The target is an ankyrin repeat domain-containing protein from Acinetobacter.

Target sequence: MKLLNLNMGIITSDSIKNPLFTAIYRGNLDIVKILIKHGVNYRVAYTGDYAENLDAEAFALERGEREIANYLHSLKKQDHLL

Starting nanobody, numbered sequentially along its chain: EVQLVESGGGTVQPGGSLRLSCEVSGTGFDISLMGWDRQAPGKQRELVATIQRDGRTKYADSVKGRFAISRDKDKNTVYLEMNNLKPEDTAVYYCDVFYRYDGSDDFQRSWGQGTQVTVSS

Structure prediction before any mutation:
């Protein structure tokens, strides 16, 4: 809970309710994959005092979750091909 | 696309040390995240070490206490100090970076061609 409070200035209260951001915060790639398979929108972005257009990929990069960031990056690339 | 050049690989005996370097060339971009991966023959690519923009680091359990990642903020260069090397550390090591060009919202990802590390008795 303290780490979520530490991120409140960058991530709005709405982003805390987003289960994808919670999974990224915890570093759980398996849960990230499950959420996306069930249709969670990975392109939702939030803007706060210290971040502009912070989506799931940007949050994963901020968190140092490189495996999750790689996965989300690949999904965006695949969407551009569709 | 920026260019990444890995160097510092080589052959050492068990217990030896090596220092890998990754020089990221170009201007007009900001690096978001840097790291090292490795891949041994017949094995899956493994994330070894990561360094965040603010300097925080993460390591695979198999290398904690032996490897240290660092960066030179003035020269977009990342280093991997590898100590007490073991035969299981034998792999091709890749530098992997996420970055964004000035004025772009899209992240880019680039990796180098790799540098061979061999630990053999």
């Amino acid at each position: 809970m303290k780490l979520l409070n530490l991120n409140m200035g960058i991530i709005t209260s709405d982003s805390i309710k987003n289960p994808l951001f919670t999974a990224i915060y915890r570093g759980n790639l398996d849960i990230v994959k499950i959420l996306i398979k069930h249709g969670v929108n990975y392109r939702v972005a939030y803007t706060g005092d210290y971040a502009e257009n912070l989506d799931a990929e940007a949050f994963a990069l901020e968190r140092g979750e490189r495996e999750i960031a790689n996965y989300l990056h690949s999904l965006k690339k695949q969407d551009h091909l569709l | 696309e920026v260019q990444l050049v890995e160097s510092g690989g080589g052959t050492v005996q068990p217990g030896g040390s090596l220092r890998l370097s990754c020089e990221v060339s170009g201007t007009g971009f900001d690096i978001s995240l840097m790291g090292w991966d490795r891949q041994a023959p017949g094995k899956q690519r493994e994330l070894v070490a990561t360094i965040q923009r603010d300097g925080r680091t993460k390591y695979a359990d198999s290398v904690k206490g032996r490897f240290a990642i660092s960066r030179d903020k003035d020269k977009n260069t990342v280093y991997l100090e590898m100590n007490n090397l073991k035969p299981e550390d034998t792999a091709v090591y890749y530098c992997d970076v996420f970055y964004r060009y000035d004025g772009s919202d899209d992240f880019q990802r680039s990796w180098g061609q790799g540098t061979q590390v061999t630990v053999s008795s």

All structures and binding effects here are computed rather than measured, so any of them may be mistaken.

## Design 1: D54S, D96N, F98H

We begin with three substitutions in the binder. Asp54 in CDR2 has no lasting contact. In CDR3, Asp96 forms a salt bridge with the target's Arg66, and Phe98 rests against its Leu61, Ala69, Asn70 and His73.

Together they are predicted to be harmful, and no reliable binding pose emerges. Giving up a charge pair and a hydrophobic ring at once may cost too much, though we cannot apportion the blame.

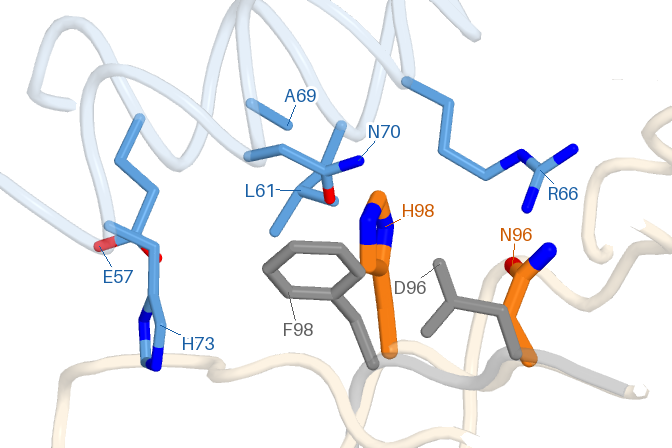
F98H and D96N overlaid on the earlier pose near Leu61, Arg66 and His73, with old side chains gray, new ones orange and target residues blue. Only one of the repeated predictions is pictured each time, with dashes for its possible hydrogen bonds; the description keeps to bonds found in a majority of the models.

## Design 2: F98H

Now take F98H alone, replacing the ring that lies against those four target residues.

The change is predicted to be very harmful, leaving the binder without a convincing pose. Histidine is smaller and more polar, and in this arrangement it probably cannot cover the patch as phenylalanine does.

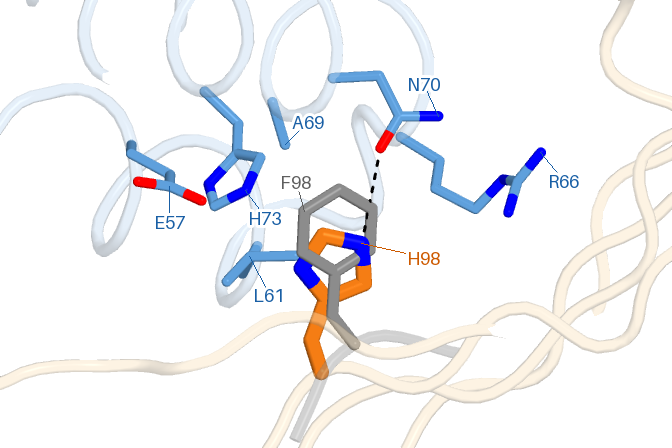
F98H beside the target's Leu61, Ala69, Asn70 and His73.

## Design 3: L33V, F98Y, D105A

The binder's Leu33, in CDR1, sits against the target's Leu61, Gly64 and Arg66. Phe98 shares Leu61 with it, while Asp105 in CDR3 only grazes the target's Asn53.

This trio is predicted to be strongly harmful, with no dependable pose. Valine shortens the reach and tyrosine adds a hydroxyl, so either might disturb the packing around Leu61.

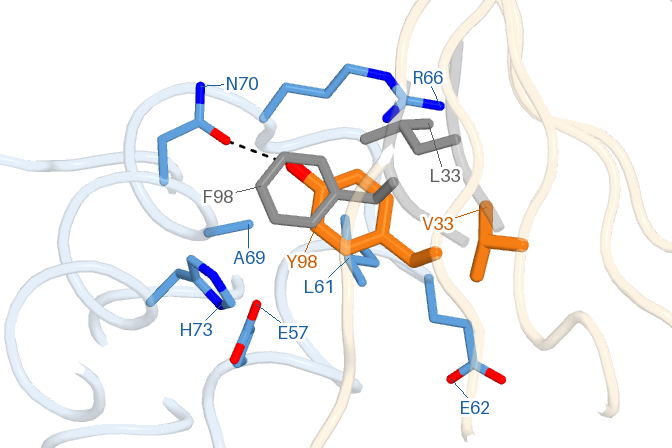
F98Y and L33V near the target's Leu61, Arg66 and His73.

## Design 4: R109F

Arg109, in the binder's CDR3, hydrogen-bonds to the target's Asn70 and leans on both Asn70 and His73.

Phenylalanine here is predicted to be very harmful, and the pose becomes uncertain. A rigid, nonpolar ring may fit poorly against these polar neighbors.

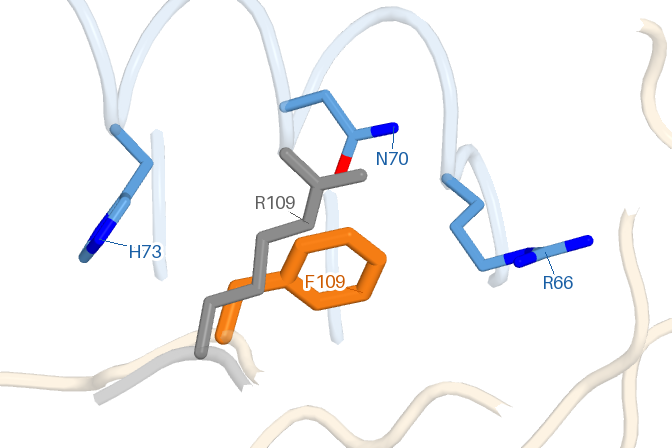
R109F overlaid on the earlier pose, with the target's Arg66, Asn70 and His73.

## Design 5: L33G

This substitution removes the binder side chain that contacts the target's Leu61, Gly64 and Arg66.

It is predicted to be severely harmful, and no credible complex forms. Glycine presumably leaves a gap where leucine buried hydrophobic surface, and it may loosen CDR1 too.

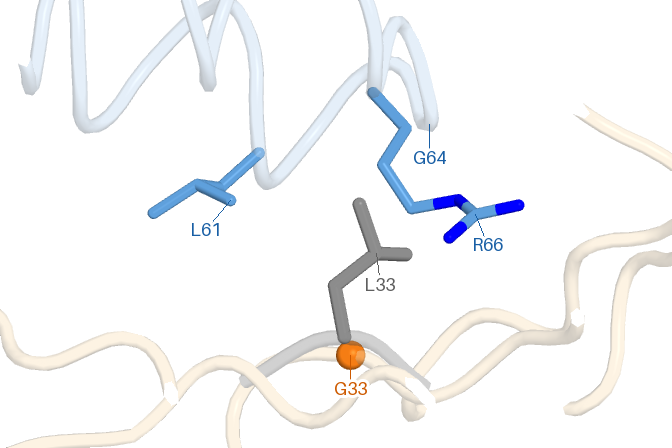
L33G overlaid on the earlier pose, with the target's Leu61, Gly64 and Arg66.

## Design 6: S32P, R56G, D102L

Here each binder loop changes. Ser32 in CDR1 brushes the target's Leu61, Arg56 in CDR2 lies near the target's similarly charged Arg63, and Asp102 in CDR3 has no regular partner.

The combination is predicted to be helpful, and it becomes the working design. Pro32 nestles against Leu61 and Glu62, while Gly56 and Leu102 make no lasting contact. The pose also shifts. The binder's Gln52 gains packing on Glu62, Phe98 trades Ala69 for Arg66, and Arg100 hydrogen-bonds to the backbone of the target's Asn53. The binder's Trp36 loses its backbone bond to Arg66, and Leu47 leaves Glu67.

Added packing and relief from charge repulsion are both plausible reasons, but neither is tested alone.

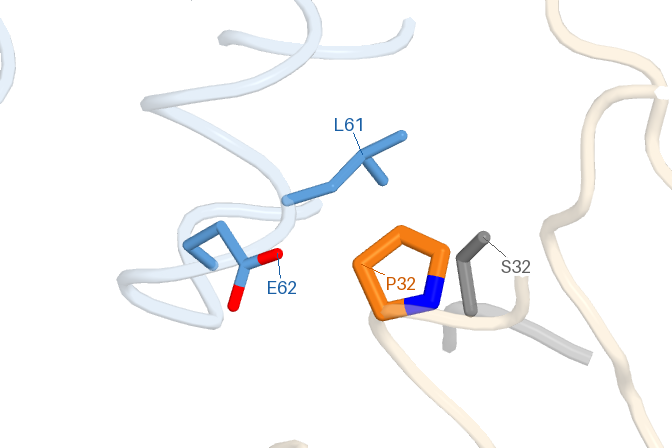
S32P beside the target's Leu61 and Glu62.

## Design 7: D30S, D96N, F98H

On this new background, the binder's Asp30 in CDR1 has no steady partner. Asp96 pairs with the target's Arg66, and Phe98 lies against Leu61 and Arg66.

These substitutions are predicted to be helpful, so all three join the working design. Ser30 makes no regular contact, Asn96 holds Arg66 through a hydrogen bond, and His98 keeps both of the ring's contacts. The binder's Arg109 regains its bond to Asn70, while Asp105 loses a salt bridge to the target's Arg43 and a backbone bond to Lys76.

Notice that two of these substitutions were predicted to be harmful as part of design 1. The shifted pose may suit them better, or D30S may contribute in a way the contacts do not show.

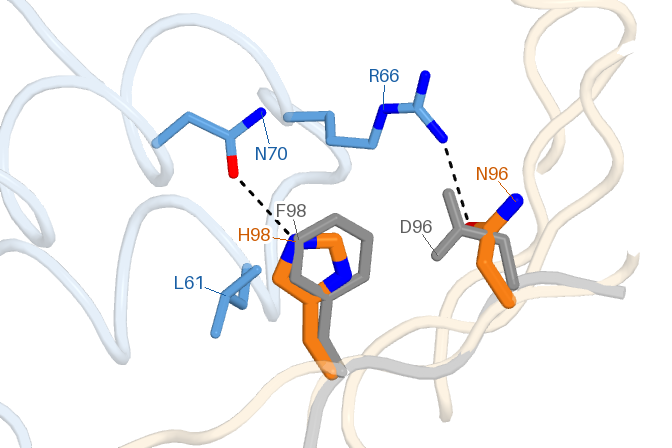
F98H and D96N near the target's Leu61, Arg66 and Asn70.

## Design 8: L33P, R100E, S104R

The binder's Leu33 still contacts the target's Leu61, Gly64 and Arg66. In CDR3, Arg100 hydrogen-bonds to the backbone of the target's Glu52 and Asn53, and Ser104 skims that same Asn53.

The set is predicted to be very harmful, yielding no trustworthy pose. Proline lacks leucine's reach, and glutamate cannot donate hydrogen bonds to backbone carbonyls as arginine can. Either could matter.

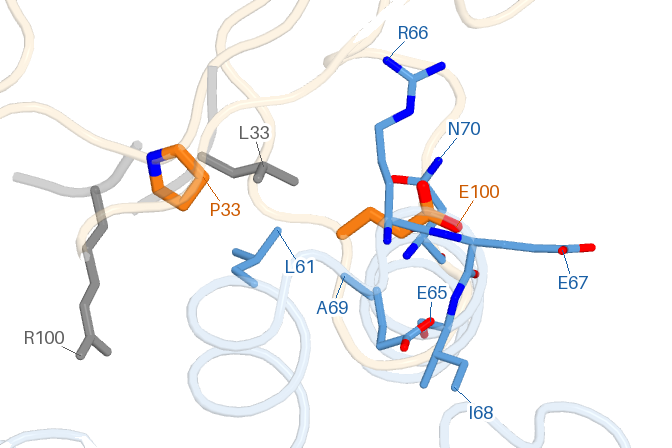
R100E and L33P overlaid on the earlier pose, with target residues including Leu61, Glu65 and Arg66.

## Design 9: R53Q, S104N, D106I

The binder's Arg53, in CDR2, forms a salt bridge with the target's Glu62. In CDR3, Ser104 lightly touches the target's Asn53, and Asp106 has no consistent contact.

Changing all three is predicted to be highly harmful, and the binder finds no clear placement. The likeliest suspect is R53Q, since neutral glutamine cannot keep the charge pair.

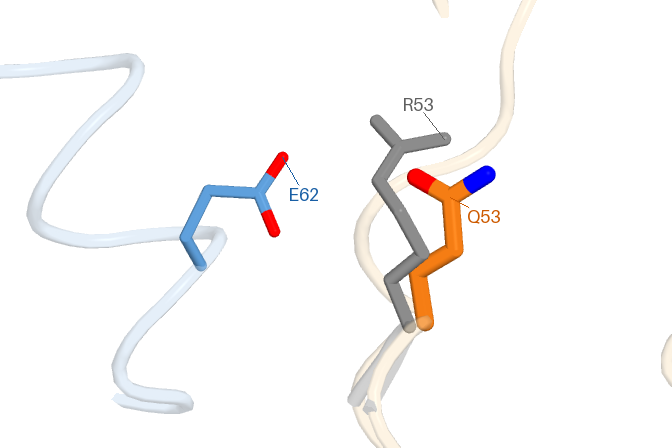
R53Q overlaid on the earlier pose, with the target's Glu62.

## Design 10: L33R, D54F, D105N

Alongside Leu33, with its contacts to the target's Leu61, Gly64 and Arg66, two peripheral binder residues change. Asp54 grazes the target's Leu4, and Asp105 its Asn53 and Lys76.

The result is predicted to be very harmful, with no reliable pose. Arginine at 33 would bring positive charge into a packed site beside Arg66, although the other substitutions may share responsibility.

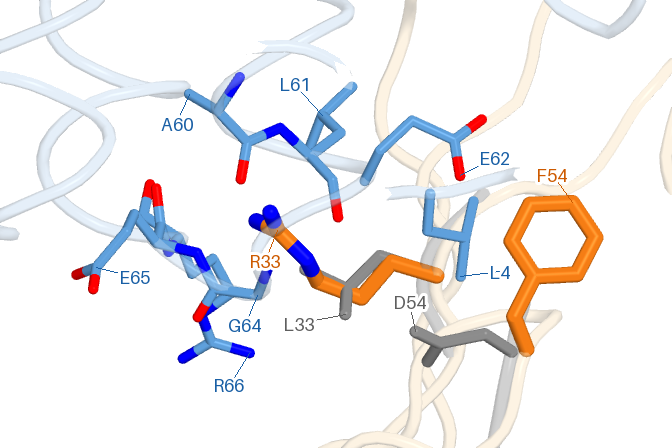
D54F and L33R overlaid on the earlier pose, with the target's Leu4, Leu61 and Arg66.

## Design 11: L33A

Next, the binder's leucine facing Leu61, Gly64 and Arg66 is trimmed to a methyl group.

Alanine is predicted to be strongly harmful, again without a convincing complex. It is nonpolar and less flexible than glycine, which suggests that this position needs leucine's bulk.

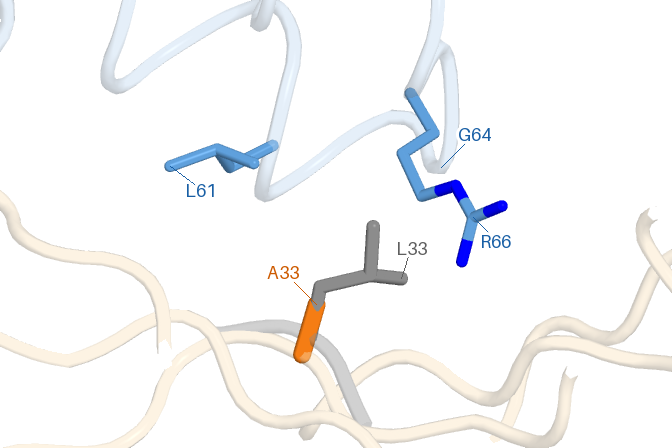
L33A overlaid on the earlier pose, with the target's Leu61, Gly64 and Arg66.

## Design 12: L33E, Q52K, D106Y

The binder's Gln52, in CDR2, hydrogen-bonds to the backbone of the target's Glu62 and Gly64 and lies along residues 62 to 64. Leu33 covers the adjoining Leu61 patch, and Asp106 has no steady partner.

This group is predicted to be severely harmful, and no dependable pose appears. Glutamate might seem a match for the target's Arg66, but it would put a charge against Leu61. Lysine may also fail to reproduce the bonds of glutamine's amide.

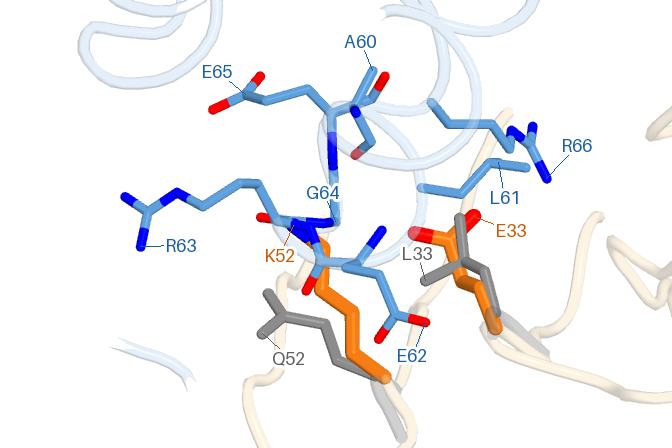
Q52K and L33E overlaid on the earlier pose, with target residues Ala60 through Arg66.

## Design 13: P32M, R53K, N96Q

In the binder, Pro32 rests on the target's Leu61 and Glu62, Arg53 pairs with Glu62, and Asn96 hydrogen-bonds to Arg66.

The three are predicted to be very harmful, though this time we have a pose to inspect. Gln96 keeps the bond to Arg66 and packs against it, as the binder's Thr50 now does. But Met32 touches only Leu61, Lys53 has no lasting contact, and Arg100 loses both bonds to the target's backbone.

Those losses probably outweigh the extra packing. Here, keeping a positive charge at 53 is not enough to hold Glu62.

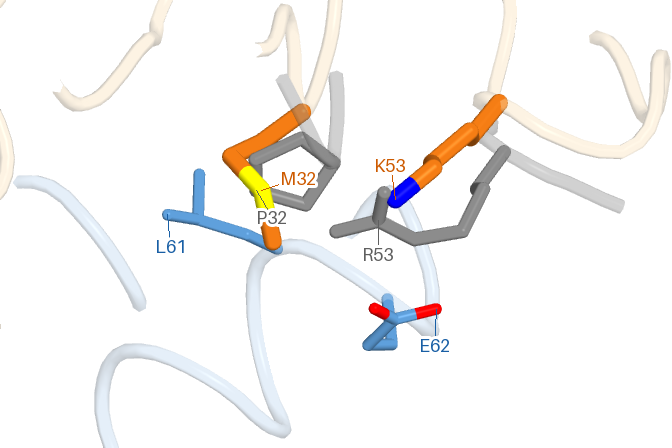
P32M and R53K near the target's Leu61 and Glu62.

## Design 14: F107L

Phe107, in the binder's CDR3, lies over the target's Glu57, Ala58 and Leu61.

Leucine in its place is predicted to be highly harmful, and the pose is no longer credible. Both residues are hydrophobic, so the broad, flat shape of the ring is probably what suits this helical surface.

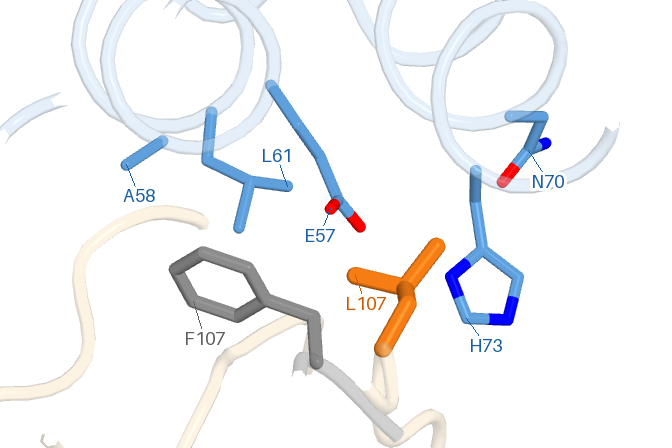
F107L near the target's Glu57, Ala58 and Leu61.

## Design 15: P32R, T50S, R53V

The binder's Pro32 contacts the target's Leu61 and Glu62, and Arg53 bridges to Glu62. Thr50, in CDR2, just reaches Gly64 and Arg66.

These changes are predicted to be very harmful, giving no clear pose. Valine cannot form the salt bridge, and a new arginine at 32 apparently does not compensate.

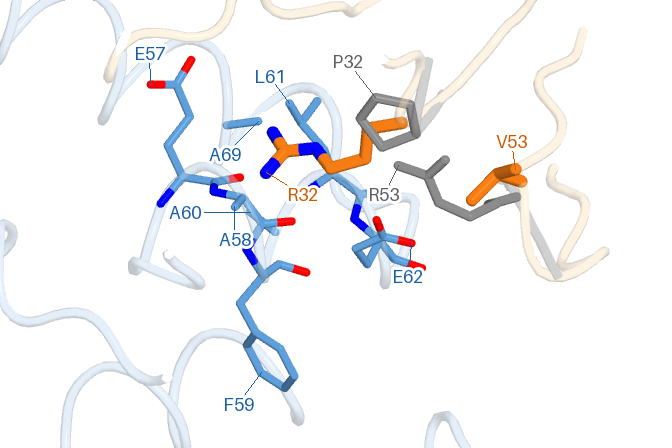
P32R and R53V overlaid on the earlier pose, with target residues including Glu57, Leu61 and Glu62.

## Design 16: P32M, D54W, H98N

Two of these binder residues touch the target's Leu61: Pro32, which also meets Glu62, and His98, which also meets Arg66. Asp54 only brushes Leu4.

The combination is predicted to be strongly harmful, with no reliable placement. Losing two rings around Leu61 may undo the fit, but the bulky tryptophan could also interfere.

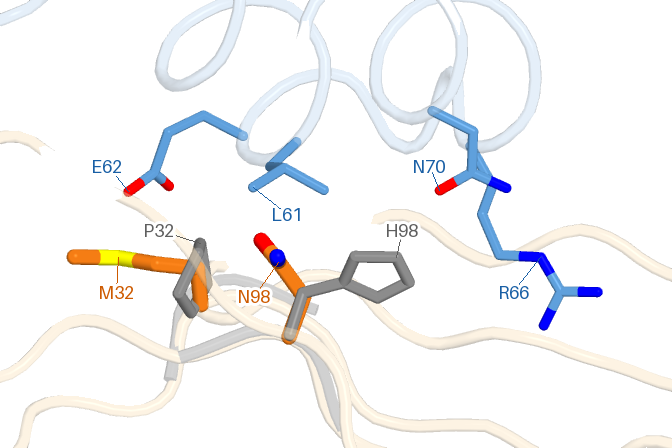
H98N and P32M overlaid on the earlier pose, with the target's Leu61, Glu62 and Arg66.

## Design 17: D105S

The binder's Asp105 makes only glancing contact with the target's Asn53 and Lys76.

Serine is predicted to be harmless, with about the same result, so the working design stays unchanged. It makes the same faint contacts, suggesting that the charge contributes little at this edge.

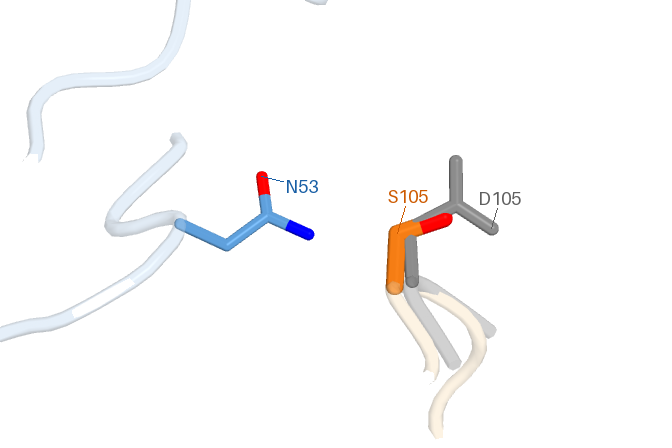
D105S near the target's Asn53.

## Design 18: R109Q

We return to the binder's Arg109, which hydrogen-bonds to the target's Asn70 and rests on His73.

Glutamine is predicted to be helpful and enters the working design. Yet it only grazes Arg66 and Asn70, so the contacts do not explain the gain. Perhaps removing a positive charge near Arg66 helps, provided the replacement stays polar and flexible, unlike the phenylalanine tried on the starting design.

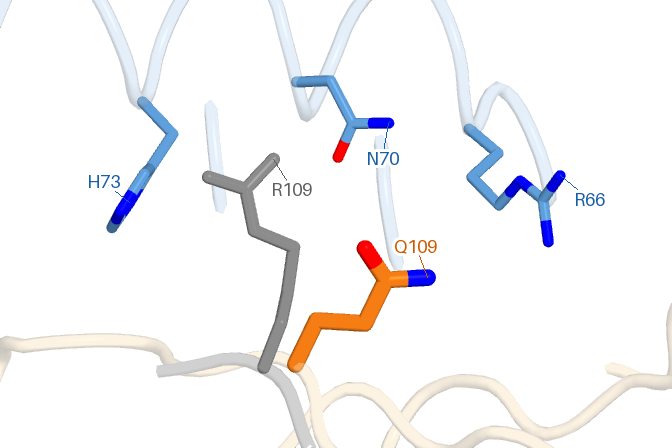
R109Q near the target's Arg66, Asn70 and His73.

## What this target wants

Design 18 is the best overall, carrying D30S, S32P, R56G, D96N, F98H, D102L and R109Q. It is predicted to be far better than the start, with moderate confidence in its interface.

Final sequence: EVQLVESGGGTVQPGGSLRLSCEVSGTGFSIPLMGWDRQAPGKQRELVATIQRDGGTKYADSVKGRFAISRDKDKNTVYLEMNNLKPEDTAVYYCNVHYRYLGSDDFQQSWGQGTQVTVSS

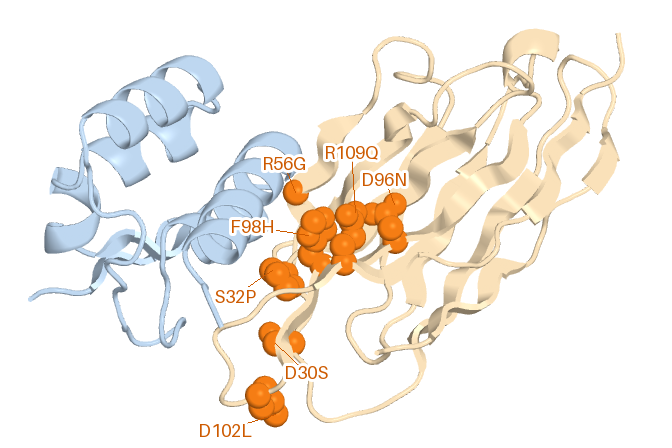
The final complex, with the target pale blue, the binder pale orange and side chains that differ from the start as orange spheres.

The predictions favor a binder that surrounds the target's Leu61 with Pro32, Leu33, a ring at 98 and Phe107. Single substitutions argue most clearly for leucine at 33 and phenylalanine at 107. At 98, histidine is accepted only after the pose shifts, and in company with other changes.

Around that center, they favor polar partners. The target's Arg66 meets the binder's Asp37 and Asn96, with Leu47 packed alongside. The binder's Arg53 and Lys58 pair with Glu62 and Glu65, while Gln52 and Arg100 bond to the target's backbone. These roles rest on modelled contacts and grouped substitutions, so they are less certain. At the edge, 105 tolerates serine and 109 prefers glutamine.

The predictions discourage shrinking Leu33 or Phe107 and placing an aromatic ring at 109. More tentatively, they discourage a charge at 33, replacing Pro32 or Arg53, and positive charge facing the target's own arginines.